Side-chain requirements of a minibinder against a hemerythrin-like protein

A binder for a greasy patch bordered by charges must cover the nonpolar surface without stranding the neighbouring polar groups away from water or a partner. One helical face of the hemerythrin-like metal-binding protein from Chromatiaceae posed this problem, which was examined through mutants of an 82-residue minibinder. All structures and outcomes described here were computed, and none was measured in an experiment.

Target sequence: MALIEDFEARFLLGVPAMDRNHREFVDLLNRMDGASSASFADLFAEMVLQTHAHFAAEEAMMRETAFGPIAEHRAEHQRVLGDLERFARQVRRGRVAMARAYVIEQMPGWFAQHALTMDSALAAHLRRKQVAAVVDR

Starting binder: MSRRERERILREIRRVIRRFPRELAERLEGYVQLIEFYLDDGTPGARQFARVNAEALADVLAERAPGPAADELVRLVRRLVA

Predicted starting complex, target first:
């Protein structure tokens, strides 16, 4: 039983870099469910590192293409990273119970909402810019 | 709720948790720690997440260990997040 099911049917946004990063996130999240404490700690640390890189890449794309709602989108990224770092400190001390509850109870809903609202708006913007660039050639 | 009252309820919660098998008790402690995390935040959004996790804890108990100890723990946790 996966925490997030049917990724390909539900969450593809049509921007390959975003879709790849989201697929990797979902895979890591699903692997953490039921993992031993040691495996969970490694997967959680990997997920935090990938989330930092993914958010930085999205924010760079937002700046490069003058995406209007960048402030709201970046604020949500900062909120999530702040929470993840607080959980990561506990995990580095060998205390995984709180992070495990967060992964099970909070992250699937957050991902679905964030991907289908804020990231979907960014993806639509990026696709419009890509189409405009091709037409100008 | 006062800080003293919150700490008293948390002590009772942890005392009741010790009555459950070790693996379940560890899972329940994770929910309580996350609830504390959100209550320390204190924003309306965080308080709502605390309540969500109180209900998730109740669901785990209803599935895994229904009974008087579970009923008491659920009442305590719901009072904590009220």
């Amino acid at each position: 039983m996966a925490l997030i099911e049917d990724f390909e049917a539900r969450f593809l946004l049509g921007v390959p870099a975003m879709d790849r990063n989201h697929r990797e996130f979902v895979d890591l999240l699903n692997r953490m469910d039921g993992a031993s404490s040691a495996s969970f700690a490694d997967l959680f640390a990997e997920m935090v590192l990938q989330t930092h890189a993914h958010f930085a890449a999205e924010e760079a794309m937002m700046r490069e293409t003058a995406f209007g709602p960048i402030a709201e989108h970046r604020a949500e990224h900062q909120r999530v990273l702040g929470d993840l770092e607080r959980f990561a400190r506990q995990v580095r001390r060998g205390r995984v119970a709180m992070a495990r509850a967060y992964v099970i109870e909070q992250m699937p809903g957050w991902f679905a909402q964030h991907a289908l609202t804020m990231d979907s708006a960014l993806a639509a913007h990026l696709r419009r810019k890509q189409v405009a660039a091709v037409v100008d050639r | 709720m006062s800080r003293r009252e919150r700490e008293r309820i948390l002590r009772e919660i942890r005392r009741v948790i010790r009555r459950f098998p070790r693996e379940l008790a560890e899972r329940l402690e994770g929910y309580v720690q996350l609830i504390e995390f959100y209550l320390d935040d204190g924003t309306p959004g965080a308080r709502q997440f605390a309540r969500v996790n109180a209900e998730a804890l109740a669901d785990v108990l209803a599935e895994r260990a229904p009974g008087p100890a579970a009923d008491e723990l659920v009442r305590l946790v719901r009072r904590l997040v009220a």

On the target, Phe87, Met98, Ala101 and Tyr102 formed the nonpolar patch, flanked by Asp83, Arg86, Glu105 and Gln106. The starting binder met this surface with Tyr31, Gln33, Leu34, Phe37 and Tyr38 from helix 2, and Phe49 and Ala56 from helix 3. Each mutant was made from, and compared with, the best design so far, termed the incumbent.

1. F37Y left predicted affinity essentially unchanged, and the starting design remained the incumbent. On binder helix 2, Phe37 had rested against the target's Asp83, Arg86 and Phe87. Tyrosine preserved these contacts, reached Met98 and formed a hydrogen bond to Asp83. The new bond may only have repaid the cost of taking the hydroxyl out of water.

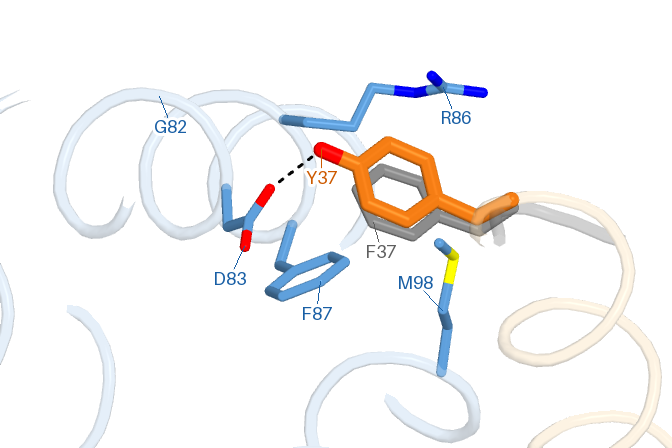
F37Y beside target Asp83, Arg86, Phe87 and Met98, with the old side chain in gray, the new one in orange and target residues in blue. Throughout, dashed lines are the polar contacts of just the one model drawn; the discussion ignores those that don't recur across predictions.

2. F37H+F49S was about as good a predicted binder as the incumbent and was not retained. Histidine stayed against target Arg86 and Phe87 while hydrogen bonding to Asp83 and Arg86. On helix 3, serine replaced the phenyl ring's contact with target Gln106 by a hydrogen bond. Both positions thus accepted more polar residues, although opposing effects could have cancelled.

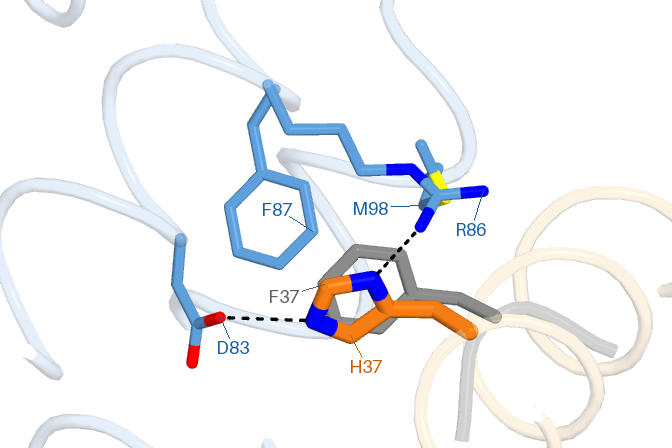
F37H with target Asp83, Arg86, Phe87 and Met98.

3. Q33Y was predicted to diminish binding sharply. Gln33, on helix 2, had lain against target Met98, but with tyrosine the complex could not be modelled reliably. A rigid ring may fit poorly where a slender, flexible amide had served.

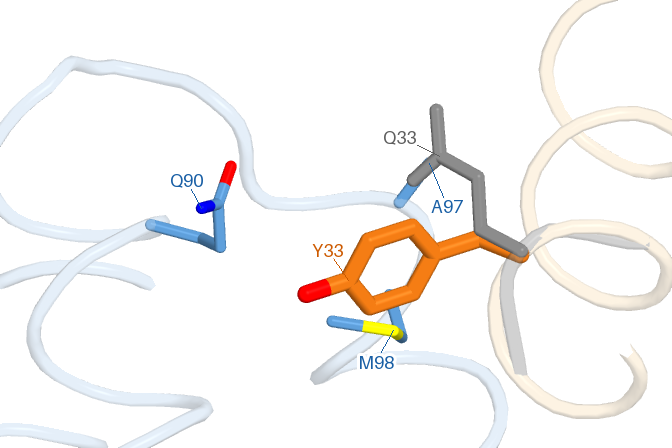
Q33Y superimposed on the earlier design's pose, near target Gln90, Ala97 and Met98.

4. L34I gave a far poorer predicted binder. Leu34 had projected from helix 2 into the middle of the target patch, among Phe87, Met98, Ala101 and Tyr102, whereas the mutant had no dependable placement. Since isoleucine matches leucine in size and is similarly hydrophobic, side-chain shape appeared to matter here.

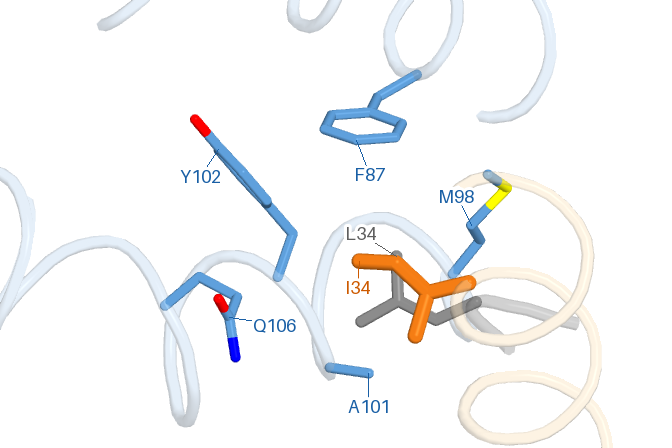
L34I among target Phe87, Met98, Ala101 and Tyr102.

5. With L34I+F49V, predicted affinity was much lower. The mutations altered the binder's contacts with both the nonpolar patch and target Gln106, and the resulting arrangement was uncertain. L34I alone had already caused a large loss, so little could be concluded about valine at position 49.

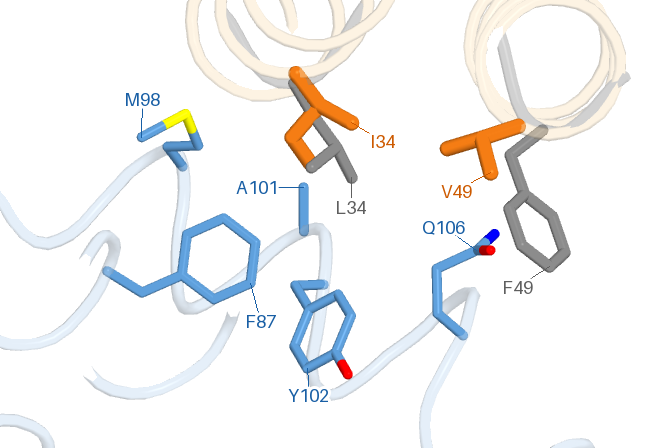
L34I+F49V overlaid on the earlier pose, with target Phe87, Met98, Ala101, Tyr102 and Gln106.

6. E26R+L34R greatly diminished predicted binding. Glu26, on helix 2, had only grazed target Ala97, while Leu34 had been surrounded by nonpolar side chains. No trustworthy complex emerged. Burying a charged arginine in that patch was a plausible cause, though the two mutations were not separated.

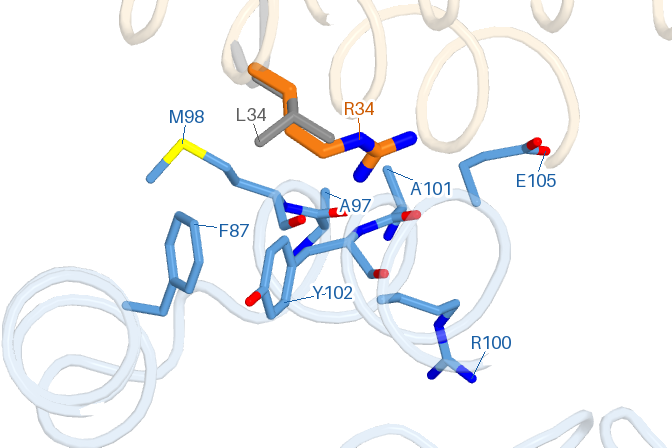
L34R placed on the earlier pose, near target Phe87, Met98, Ala101, Tyr102 and Glu105.

7. F37T+V52Y was a much poorer predicted binder. Threonine removed the ring that had covered target Asp83, Arg86 and Phe87, and tyrosine added bulk on helix 3 where Val52 had scarcely reached target Gln106. Either could have been responsible, and the modelled complex was too uncertain to distinguish them.

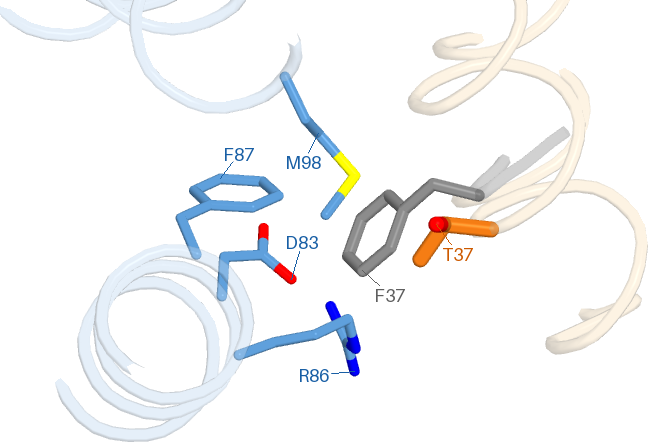
F37T facing target Asp83, Arg86, Phe87 and Met98.

8. Y31Q+L34V lowered predicted affinity. On helix 2, Gln31 still lay against target Ala101 and Glu105 but lacked tyrosine's hydrogen bond to Glu105. The shorter Val34 kept target Met98, Ala101 and Tyr102 within reach but lost Phe87. Elsewhere, binder Arg27 gained a salt bridge to Glu105, binder Tyr38 a hydrogen bond to Asp83, and binder Phe49 a contact with Arg79. Incomplete coverage of the patch may have outweighed these additions, although the loss could not be assigned to one mutation.

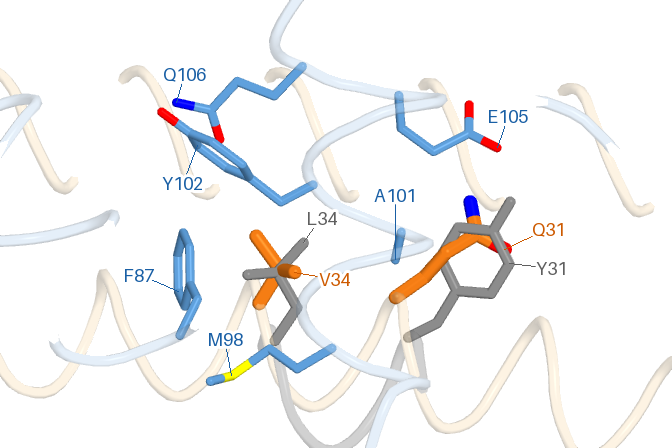
Y31Q+L34V with target Phe87, Met98, Ala101, Tyr102 and Glu105.

9. For Q33V+F49L, predicted binding fell steeply. The original residues had touched target Met98 and Gln106, respectively, and their replacements could not be positioned with confidence. Valine is shorter than glutamine and less favourable in a helix, which may have contributed, but an effect of Leu49 could not be excluded.

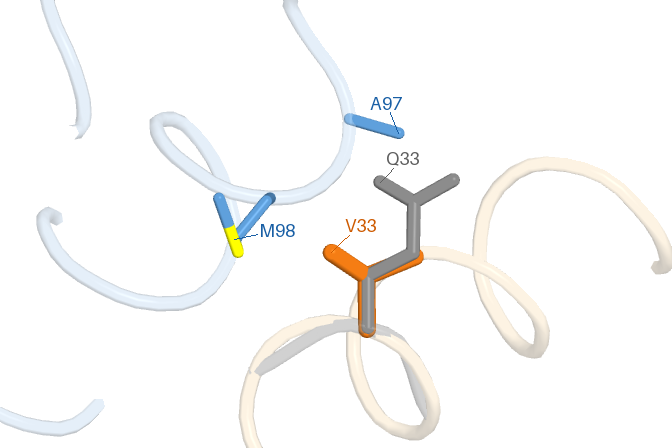
Q33V set onto the earlier pose, beside target Ala97 and Met98.

10. F37L was predicted to diminish binding severely. The contacts of Phe37 with target Asp83, Arg86 and Phe87 gave way to an ill-defined complex. Because tyrosine and histidine had been tolerated, this position seemed to need a flat aromatic ring, which can lie against arginine and phenylalanine side chains as a branched aliphatic group cannot.

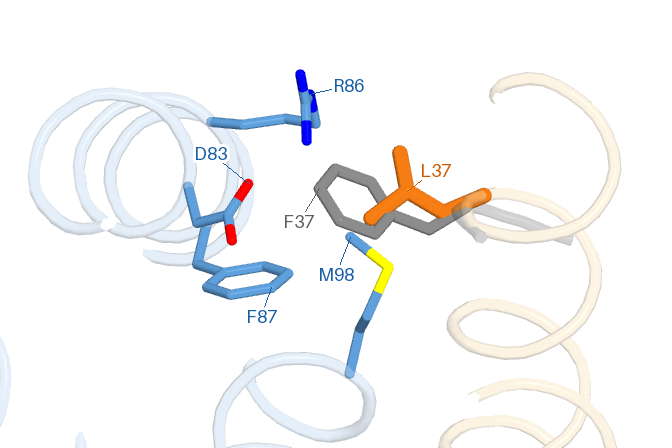
F37L next to target Asp83, Arg86, Phe87 and Met98.

11. Y31R+L34Y had far lower predicted affinity. Binder Tyr31 had bonded to target Glu105 and Leu34 had occupied the patch, but no reliable contacts could be assigned to the mutant. Arginine could in principle pair with the glutamate, whereas tyrosine may have been too large for the leucine site; neither effect was isolated.

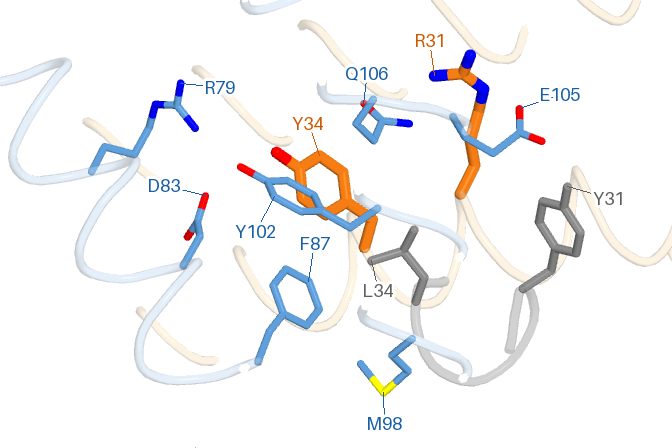
Y31R+L34Y with target Asp83, Phe87, Met98, Tyr102 and Glu105.

12. G30V+N53S produced a markedly poorer predicted binder. Gly30 on helix 2 had lightly brushed target Ala97, Met98 and Ala101, and Asn53 on helix 3 had just reached Glu105 and Gln106. The mutant's placement was unresolved. Valine may have crowded the close approach that glycine allowed, though the serine could also have contributed.

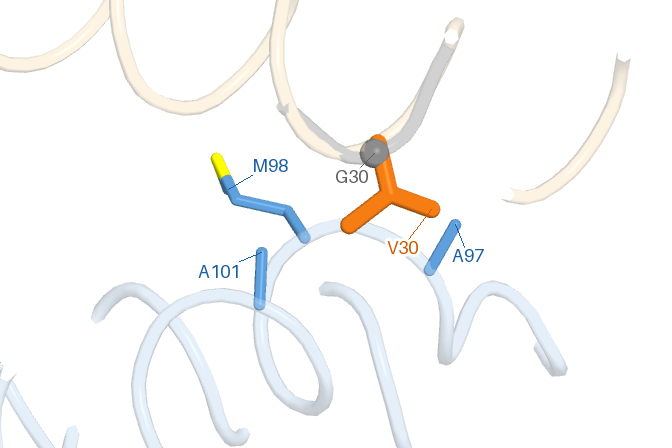
G30V mapped onto the earlier pose, opposite target Ala97, Met98 and Ala101.

13. L34T+F49Y strongly diminished predicted binding. Threonine put a short, polar side chain where leucine had met the nonpolar patch, and tyrosine added a hydroxyl to the ring beside target Gln106. No convincing complex was obtained. The earlier sensitivity of position 34 made threonine the likelier cause.

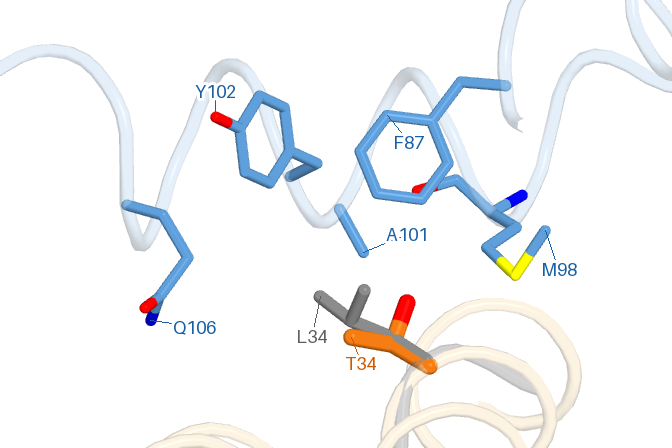
L34T superimposed on the earlier pose, amid target Phe87, Met98, Ala101 and Tyr102.

14. Q33M was a poorer predicted binder than the incumbent, which was still the starting design. Methionine lay against target Met98 as glutamine had, and binder Phe37 gained a contact with the same residue. The contacts did not explain the decline.

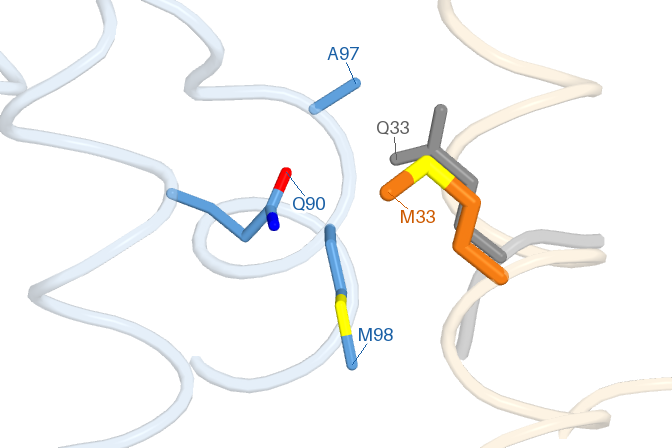
Q33M alongside target Gln90, Ala97 and Met98.

15. D41Q+V52E was predicted to boost binding and became the incumbent. On helix 2, Asp41 had made no persistent contact with the target, whereas Gln41 hydrogen bonded to Asp83. On helix 3, Glu52 only skimmed target Gln106, like the valine before it. Replacing a negative charge near the target aspartate with a longer, neutral hydrogen-bond donor offered a reasonable explanation, but the gain belonged to the pair.

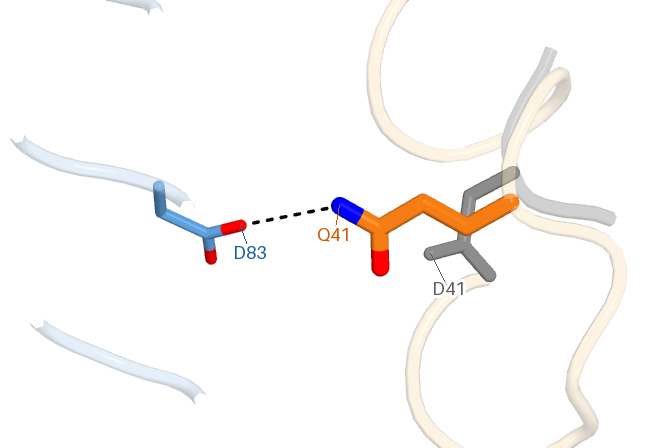
D41Q and target Asp83.

16. F49N raised predicted affinity and was carried forward with D41Q+V52E. Asparagine on helix 3 rested against target Gln106, as phenylalanine had, so the contacts alone did not account for the gain. A small amide may suit this polar border better than a large hydrophobic ring, consistent with the tolerance of serine in mutant 2.

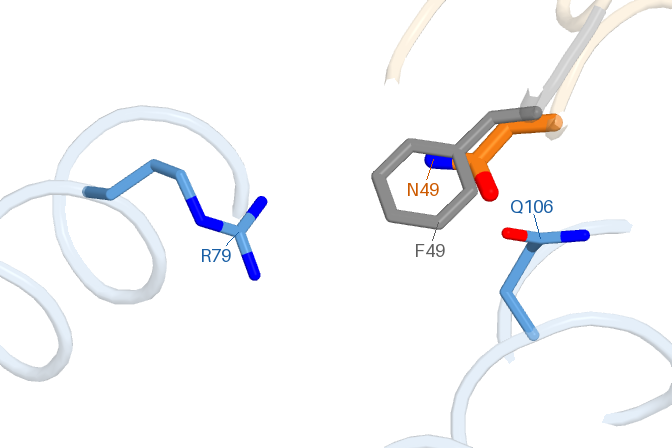
F49N near target Arg79 and Gln106.

17. Y31M+D59R was a better predicted binder and replaced the incumbent. Met31 stayed against target Glu105 but gave up tyrosine's hydrogen bond to it and the contact with Ala101. Position 59, on helix 3, had no lasting target contact before or after. Binder Arg27 gained a salt bridge to Glu105 and binder Phe37 reached Met98, while Asn49 and Ala56 lost their packing against target Gln106 and Glu105, respectively. Methionine may have freed the glutamate to pair with Arg27, and Arg59 may have made the nearby charge more favourable, but neither was tested alone.

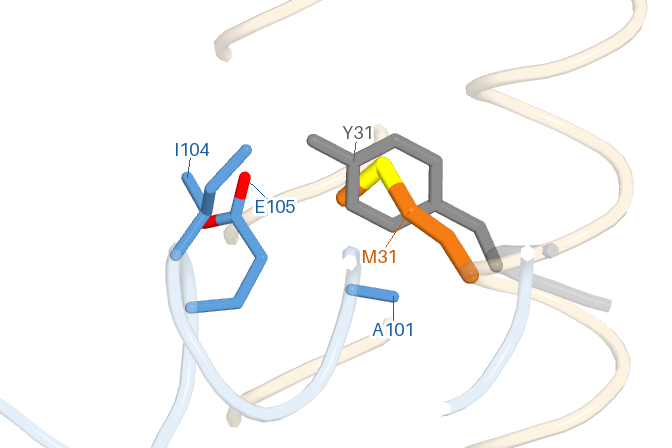
Y31M with target Ala101, Ile104 and Glu105.

The best design overall was mutant 17, which carried Y31M+D41Q+F49N+V52E+D59R. Its predicted affinity was far higher than that of the starting binder, and its interface was modelled with confidence.

Final binder: MSRRERERILREIRRVIRRFPRELAERLEGMVQLIEFYLDQGTPGARQNARENAEALARVLAERAPGPAADELVRLVRRLVA

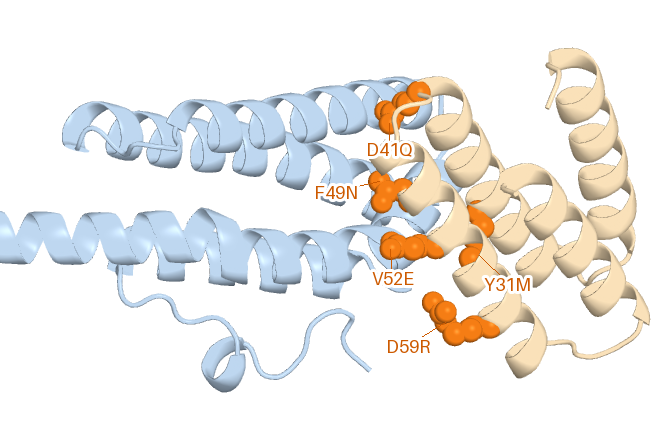
The whole final complex, with the target in pale blue, the binder in pale orange and side chains that differ from the start as orange spheres.

The predictions favoured an interface carried by binder helix 2, with leucine at position 34 against the target's Phe87, Met98, Ala101 and Tyr102. Beside it, they favoured an aromatic ring at 37 against target Arg86 and Phe87, and glutamine at 33 against Met98. Every mutant that replaced Leu34 or Gln33 was a poorer predicted binder, even with a substitute of similar size, as was each that removed the ring at 37. Added bulk at binder Gly30 also appeared risky, although that evidence came from a double mutant.

Around this core, the predictions favoured polar partners for the target's polar border. In the final model, binder Gln41 hydrogen bonded to target Asp83, binder Arg27 paired with target Glu105 with Met31 alongside, and binder Asn49 and Asn53 hydrogen bonded to target Gln106, against which Tyr38 also rested. Of the retained mutations, only F49N was shown to help by itself, and an extra hydrogen bond did not always bring a gain. Higher predicted affinity came from leaving the central side chains intact and adjusting polarity and charge around them.